# Substitutions in a nanobody modelled against a MIP18 family-like protein

The binder, a nanobody, covers a mixed surface of helices and loops on a MIP18 family-like domain-containing protein from the TACK group of archaea. Tyrosines and methionines line this surface, with an acidic loop on one side and an arginine on the other. All structures and effects on binding described here come from prediction, not measurement.

Target sequence: MPNFRCVGVGVNREEIKRKVIEALKEVYDPEIPVDVYNLGLVYDINVDDEGNVKVVLGATAPGCPVAYMIVAQAEEAIRRKVPEAKNVQVELDLYRPWDPRRITKEGREKLKALYGYDIVEEMIKRMGLDSDNQQGA

Starting nanobody sequence: QVQLVESGGGLVQVGGSLRLSCVVSGSRFLFGLMGWYRQAPGKRREMVADIIFSVLPGYAGSVKGRFTISRDNAKKTSYLQMNNVKPEDTGVYYCRLLGKGDYWGQGTQVTVSS

Computed backbone of the complex, before any changes:
């Protein structure tokens, strides 16, 4: 047992974190039909020694009013799926713009299956080429 | 089956504004990439603007800063807001949807008068 000190087994931070990730995979973006975890919107997950959970989420579009509904959905999903968590706080980080390169392999495959082409590749191309696309084609 | 219908074209004075709409009908589906193209007489059809979901718009250099693409998924509608129009903006404007299929509308005429 890492850092073992004869403490009880009531708080296992790694198990709580794993369950939090599973809960976040139930929460879908209203615009892009992939869960927030596979969309790369989960910027941070912290679980402390007491079982308090803090999650930081991004948004695909700054100023989208539904981003706050996603926060509430994530909190509810975590509380339901991780009853051993003490306090659950989910907050938005609108200072770090969402980057489609954060989309997981699983998220990319889901979108490809849904739309029939690699739409994530198109998003990455748009971001990488918008200043250069330009004149030369 | 999917159908795209453009509307909102017409006559507009140089420096004026016009808003084009593209309504998607048919079975329920999510839109990945949606775009606007135009064709002037004697010229090839060219991209004007497109948007991936509602988050990554792109514009031809000739319209950047003057045109804005947007979409309303609840209404299954894409919009092209055309501001400060110029004579070279005259042409037939086509809506495009890329998803499971590559769909085009019938086009709507925009004529910029001096």
């Amino acid at each position: 047992m890492p850092n073992f000190r004869c403490v009880g087994v009531g708080v296992n931070r790694e198990e709580i974190k794993r369950k939090v990730i599973e809960a976040l995979k139930e929460v879908y973006d209203p615009e892009i039909p992939v869960d927030v975890y596979n969309l790369g919107l989960v910027y941070d997950i912290n679980v402390d020694d007491e079982g308090n959970v803090k999650v930081v989420l991004g948004a695909t579009a700054p100023g989208c009013p539904v981003a706050y509904m996603i926060v509430a959905q994530a909190e509810e999903a975590i509380r339901r799926k991780v009853p051993e968590a003490k306090n659950v706080q989910v907050e938005l980080d609108l200072y770090r713009p969402w980057d489609p390169r954060r989309i997981t392999k699983e998220g990319r495959e889901k979108l490809k299956a849904l739309y029939g082409y690699d739409i994530v590749e198109e998003m990455i191309k748009r971001m990488g080429l918008d200043s250069d696309n330009q004149q030369g084609a | 089956q999917v159908q795209l219908v453009e509307s909102g074209g017409g006559l507009v004075q140089v420096g004026g504004s016009l808003r084009l709409s593209c309504v998607v009908s048919g079975s329920r589906f999510l839109f990945g990439l949606m775009g606007w193209y135009r064709q002037a007489p004697g010229k090839r059809r060219e991209m004007v603007a497109d948007i991936i979901f509602s988050v990554l718009p792109g514009y031809a250099g000739s319209v950047k800063g003057r045109f804005t693409i947007s979409r309303d998924n609840a209404k299954k509608t894409s919009y092209l807001q055309m501001n400060n129009v110029k004579p070279e903006d005259t042409g037939v404007y086509y809506c495009r949807l890329l998803g499971k299929g590559d769909y085009w509308g019938q086009g709507t005429q925009v004529t910029v008068s001096s």

Residues are numbered sequentially along each chain, without an antibody numbering scheme. In the starting model, the binder's CDR2 supplies most of the interface. Its I52, F53 and L56 lie against a helical patch that includes target I119 and M123, its D50 forms a salt bridge with target R126, and its S54 hydrogen-bonds to target E31. CDR1 and CDR3 meet the target around Y115 and Y117.

All substitutions are in the binder. Each mutant is made from, and compared with, the parent sequence, meaning the best design up to that point.

## L33E/L56V/G58D

It seems that L33E/L56V/G58D, placed in the starting sequence, is favorable to predicted binding. In CDR1, L33 only grazes target Y117 and I119, whereas E33 hydrogen-bonds to Y117, rests against it and forms a salt bridge with target R126. In CDR2, V56 keeps the leucine's contacts with target M123 and M127 and adds R126, and D58 lies against R126 where glycine hardly reached it.

Two new carboxylates near an arginine plausibly improve charge complementarity, although this mutant cannot separate the three contributions. All three substitutions are carried forward in the new parent sequence.

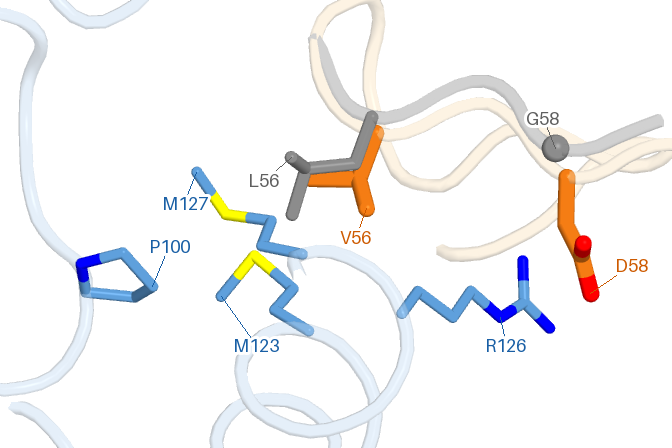
L56V and G58D are shown near target M123, R126 and M127, with old side chains in gray, new ones in orange and target residues in blue. Dashes in these pictures mark polar contacts in a single prediction; the text goes by what most predictions agree on, which may be fewer bonds.

## L30R

As for L30R, the binder is predicted to bind about as well as before. In CDR1, L30 contacts target P33 and Y115. The arginine keeps the P33 contact, adds target P30, hydrogen-bonds to the backbone of target D29 and P30, and bonds to Y115 through its own backbone. Binder E33 meanwhile loses its packing against target Y117. The new hydrogen bonds bring no net gain, perhaps because they compete with water, and the parent sequence is unchanged.

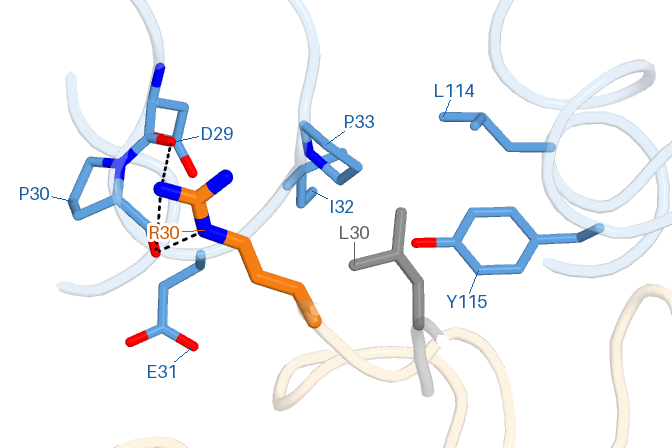
L30R is shown with target D29, P30, P33 and Y115.

## I51Y

I51Y yields a far looser binder in the prediction. I51 in CDR2 makes only marginal contact with target R126, and the mutant cannot be placed on the target with confidence, so there are no new contacts to interpret. This position usually faces the core of a nanobody, where a tyrosine could distort the loop that presents binder D50, I52 and F53. The substitution is dropped.

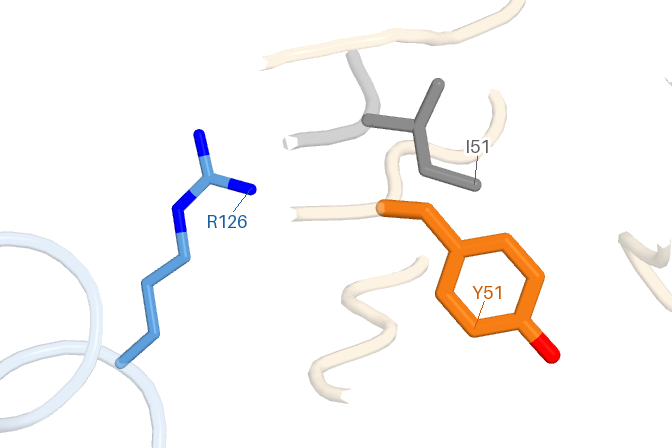
I51Y is shown beside target R126.

## R28I/L98P/K100G

With R28I/L98P/K100G, modelled binding drops. Position 28 in CDR1 has no consistent target contact as either residue. In CDR3, L98 rests against target Y117, but P98 does not. K100 lies along target L114 and Y115 and hydrogen-bonds to the A113 backbone, while G100 only brushes Y115. Binder E33 also loses its packing against Y117.

The weakened CDR3 contact is the likeliest cause, though none of the substitutions is isolated. The parent sequence is retained.

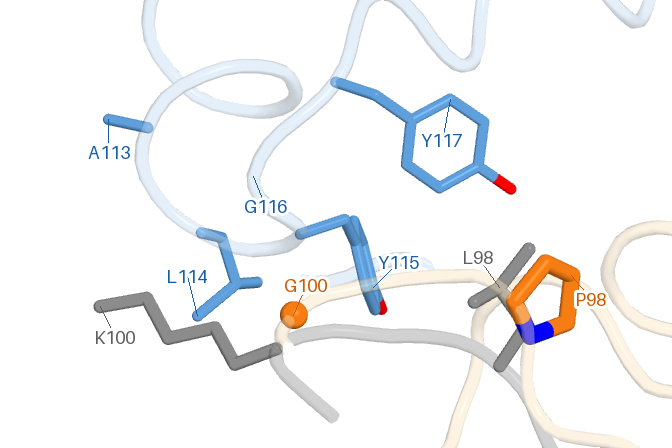
K100G and L98P are shown against target A113, L114, Y115 and Y117.

## L30R/S54N/K100R

L30R/S54N/K100R appears inconsequential for predicted binding. This time R30 gives up the leucine's contacts with target P33 and Y115 for a faint touch on Y115. In CDR2, N54 loses the serine's hydrogen bond to target E31 and only skims E31 and A61.

In CDR3, R100 preserves the lysine's contacts with target L114 and Y115 and hydrogen-bonds to the backbone of both A113 and L114. A long, basic side chain suits these carbonyls at the end of a helix, and may offset the losses elsewhere. The mutant is not adopted.

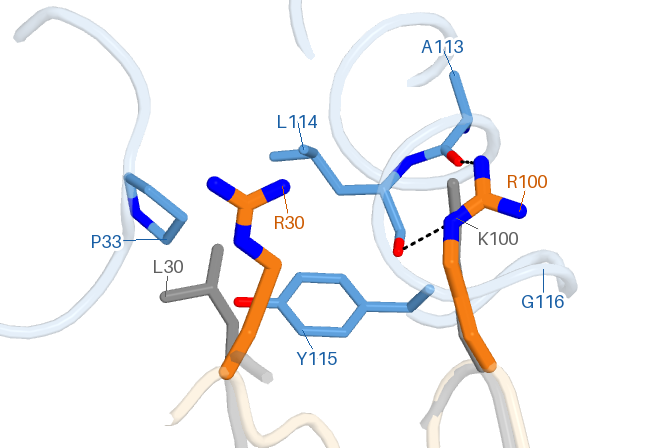
K100R and L30R are shown with target P33, A113, L114 and Y115.

## E33L/F53Y/V55F

As for E33L/F53Y/V55F, the binder ends up with much worse predicted binding, and its pose shifts. Restoring leucine at position 33 removes the hydrogen bond to target Y117 and the salt bridge with R126. F53 sits among target I32, Y115, I119 and M123, but Y53 leaves this hydrophobic site, hydrogen-bonding to target E31 and T60 and lying against T60 and A61. Position 55 moves from target T60, as valine, to W98, P100 and M123, as phenylalanine.

Binder F31 gains contacts with target I32, W98 and L111, while binder S54 loses its bond to E31 and V56 loses both target methionines. The new contacts apparently cannot replace the original ones, and the parent sequence stands.

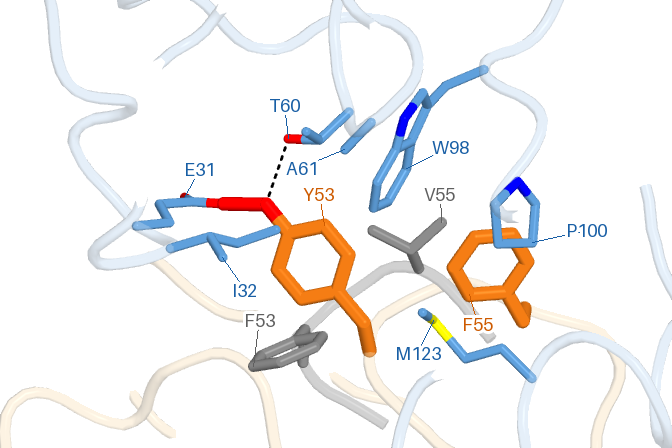
F53Y and V55F are shown among target E31, T60, A61, W98, P100 and M123.

## F31I

F31I gives a looser modelled binder. Both residues at this CDR1 position make only slight contact with target Y115, so the differences lie elsewhere. Binder S54 loses its hydrogen bond to target E31, and binder K100 loses its bond to target A113 and its packing against Y115. Framework residue N73 gains a contact with E31. The effect is probably indirect, with the β-branched isoleucine altering how the loops sit. F31 is kept.

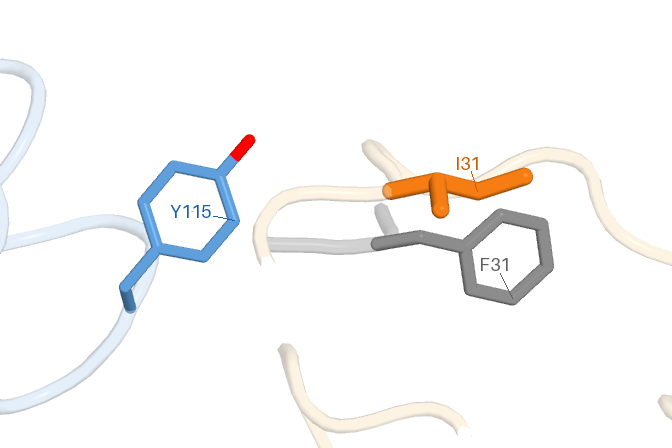
F31I is shown near target Y115.

## I51Y/V55S/G99L

With I51Y/V55S/G99L, predicted binding falls sharply, and no reliable pose emerges. In the parent sequence, V55 contacts target T60, while I51 lightly touches target R126, and G99 in CDR3 lightly touches target Y115 and Y117. Because I51Y alone has a similarly severe effect, it could account for the whole result, leaving the other two substitutions unresolved. None is carried forward.

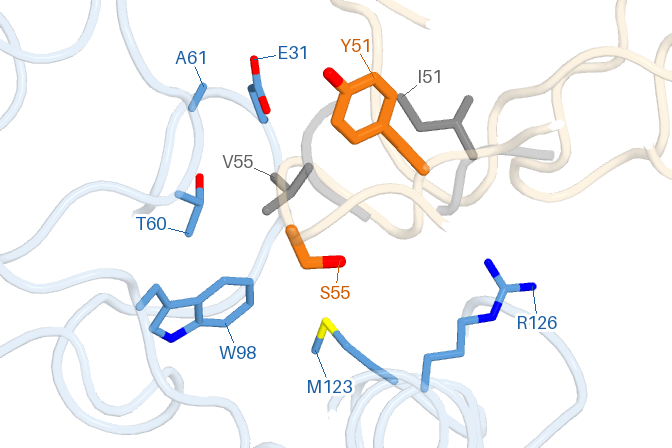
V55S and I51Y are shown with target E31, T60, W98, M123 and R126.

## F31L

It seems that F31L makes little difference to computed binding. Leucine, like phenylalanine, only grazes target Y115. Binder E33 loses its packing against target Y117, but the hydrogen bonds lost with F31I survive. Position 31 therefore seems not to need an aromatic ring, and the contrast with isoleucine points to branching near the backbone as the difficulty. The parent sequence is unchanged.

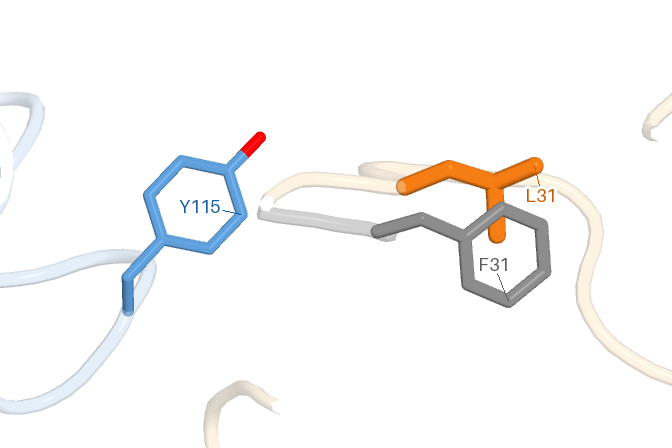
F31L is shown near target Y115.

## S54W

As for S54W, the binder is expected to bind worse. The tryptophan trades the serine's hydrogen bond to target E31 for one to the T60 backbone, and contacts target I32, T60 and A61. However, binder V56 loses target M123, and binder K100 loses its packing against target Y115.

The mutant containing S54N also lacks the E31 bond yet holds level, so the bulk of the indole, disturbing contacts elsewhere, is the more likely explanation. S54 is retained.

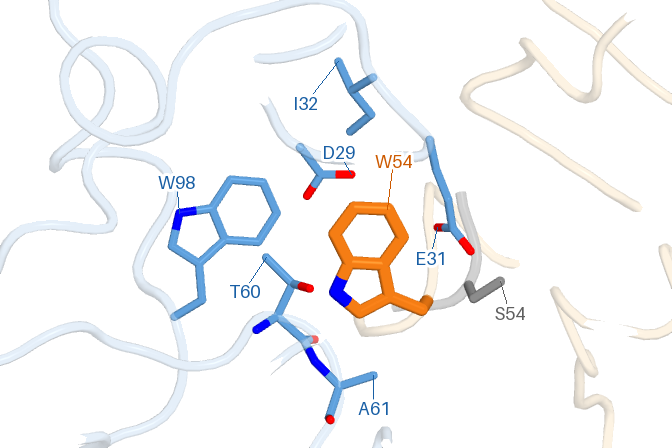
S54W is shown among target E31, I32, T60 and A61.

## V56L

V56L yields a binder predicted to be equivalent to the parent sequence. The restored leucine still contacts target M123 and M127, and exchanges the valine's packing against R126 for a hydrogen bond from its backbone. Either aliphatic residue seems to suit the flexible methionines. This suggests that the gain in L33E/L56V/G58D comes mainly from one or both acidic substitutions. V56 stays.

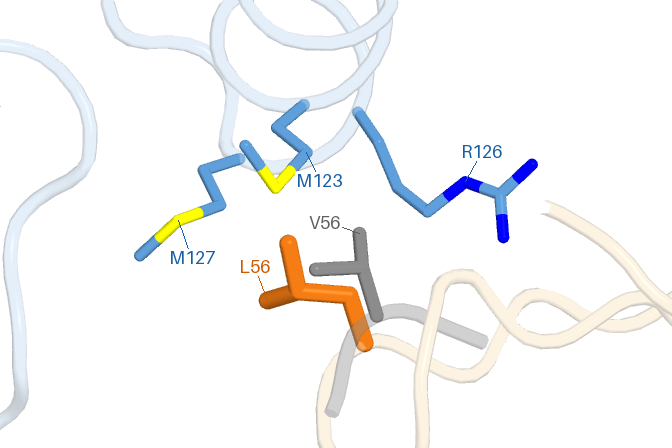
V56L is shown against target M123, R126 and M127.

## P57I

With P57I, modelled binding rises greatly. Neither residue at this CDR2 position contacts the target consistently, so direct contacts do not explain the result. Nearby, binder F53 gains contacts with target E31 and P33, and binder S54 adds a hydrogen bond from its backbone to E31. Binder E33 loses its packing against target Y117.

Proline restricts the backbone and lacks an amide hydrogen, so replacing it may let CDR2 settle more closely against the target's acidic loop. This mutant becomes the parent sequence.

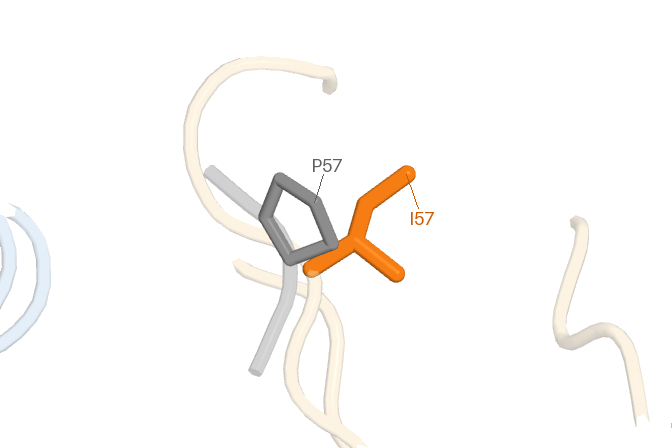
P57I is shown with no target residue close enough to be drawn.

## I52V/S54P/V56W

I52V/S54P/V56W appears strongly unfavorable to predicted binding, and the model finds no dependable pose. In the parent sequence, I52 contacts target I119, M123 and R126, V56 contacts M123, R126 and M127, and S54 bonds to target E31 through both side chain and backbone. Proline can donate neither bond, tryptophan may crowd the helix, and valine offers less surface than isoleucine. Their individual effects cannot be separated, and all are discarded.

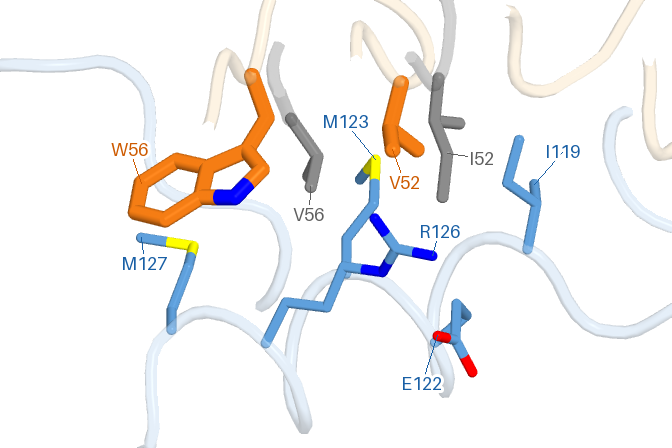
I52V and V56W are shown along target I119, E122, M123, R126 and M127.

## D50S/F53N/L98I

As for D50S/F53N/L98I, predicted binding ends up far weaker. S50 touches and hydrogen-bonds to target R126, but the aspartate's salt bridge is gone. N53 hydrogen-bonds to target Y115 and the E31 backbone and still touches I32, while giving up the phenylalanine's contacts with P33, I119 and M123. I98 contacts target Y117 as leucine does.

Binder E33 now bonds to Y117 through its backbone instead of its side chain, and approaches the like-charged target E122. Binder V55 gains contact with target E31, but I52 loses R126 and S54 loses its backbone bond to E31. The missing ring and charge are plausible causes, though neither is isolated. The parent sequence is kept.

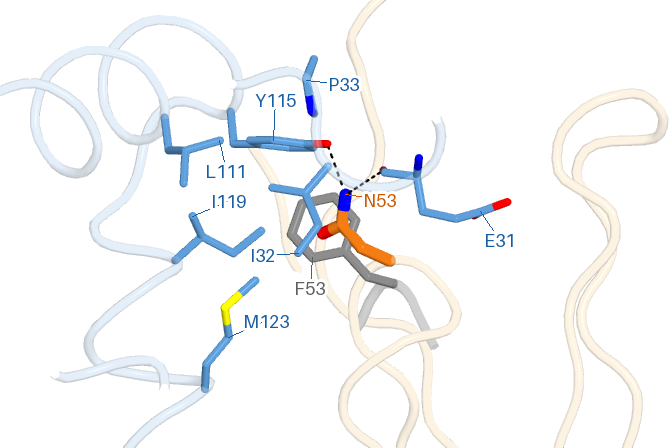
F53N is shown among target E31, I32, P33, Y115, I119 and M123.

## I52V/F53L/K100R

I52V/F53L/K100R produces a much looser binder in the model. V52 keeps the isoleucine's contacts with target I119, M123 and R126. L53 retains target Y115, I119 and M123 but no longer reaches E31, I32 and P33. R100 only brushes target Y115 and G116, losing the lysine's packing and its hydrogen bonds to A113 and Y115.

Binder S54 loses its backbone bond to target E31, binder V55 loses target M127, and binder E33 again nears target E122, although framework N73 gains a bond to the E31 backbone. Since R100 is tolerated in an earlier combination, the smaller CDR2 side chains are the more likely cause, but this remains an inference. The mutant is not adopted.

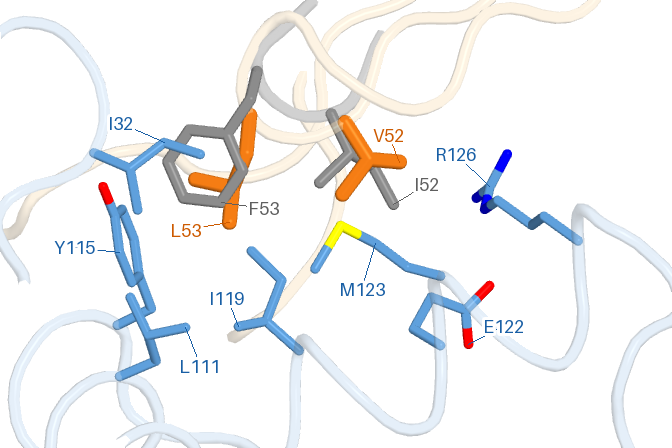
F53L and I52V are shown with target I32, Y115, I119, M123 and R126.

## The resulting design

The best design overall carries L33E/L56V/P57I/G58D. It is predicted to bind far better than the starting nanobody, and its interface is modelled with confidence.

Final nanobody sequence: QVQLVESGGGLVQVGGSLRLSCVVSGSRFLFGEMGWYRQAPGKRREMVADIIFSVVIDYAGSVKGRFTISRDNAKKTSYLQMNNVKPEDTGVYYCRLLGKGDYWGQGTQVTVSS

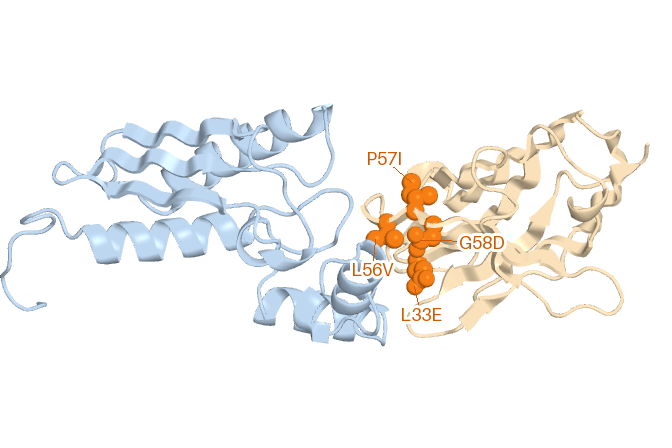
The whole final complex is shown with the target in pale blue, the binder in pale orange and the side chains that differ from the start as orange spheres.

## What the predictions favor on this target

The predictions favor a hydrophobic CDR2 flanked by polar contacts. Binder F53 spans the target's E31–P33 loop and Y115, I119 and M123. Every mutant that replaces it fares far worse, although each also carries other substitutions. Binder I52, V55 and V56 cover the neighbouring surface from target I119 to M127, and position 56 accepts valine or leucine.

Around target R126, the models favor acidic side chains. Binder E33, D50 and D58 all form salt bridges with it in the final design, and E33 also hydrogen-bonds to target Y117. Target E31 is best matched by a small hydrogen-bond donor at binder position 54. In CDR3, the favored residues are an aliphatic L98 against target Y117 and a long, basic K100 along target A113–Y115.

Positions with little or no target contact also matter. The predictions prefer isoleucine to proline at binder position 57, isoleucine to tyrosine at 51, and phenylalanine or leucine to isoleucine at 31. They disfavor tryptophan at 54, combinations that strip the CDR3 contacts, and new contacts gained at the expense of those made by binder F53 or with target R126.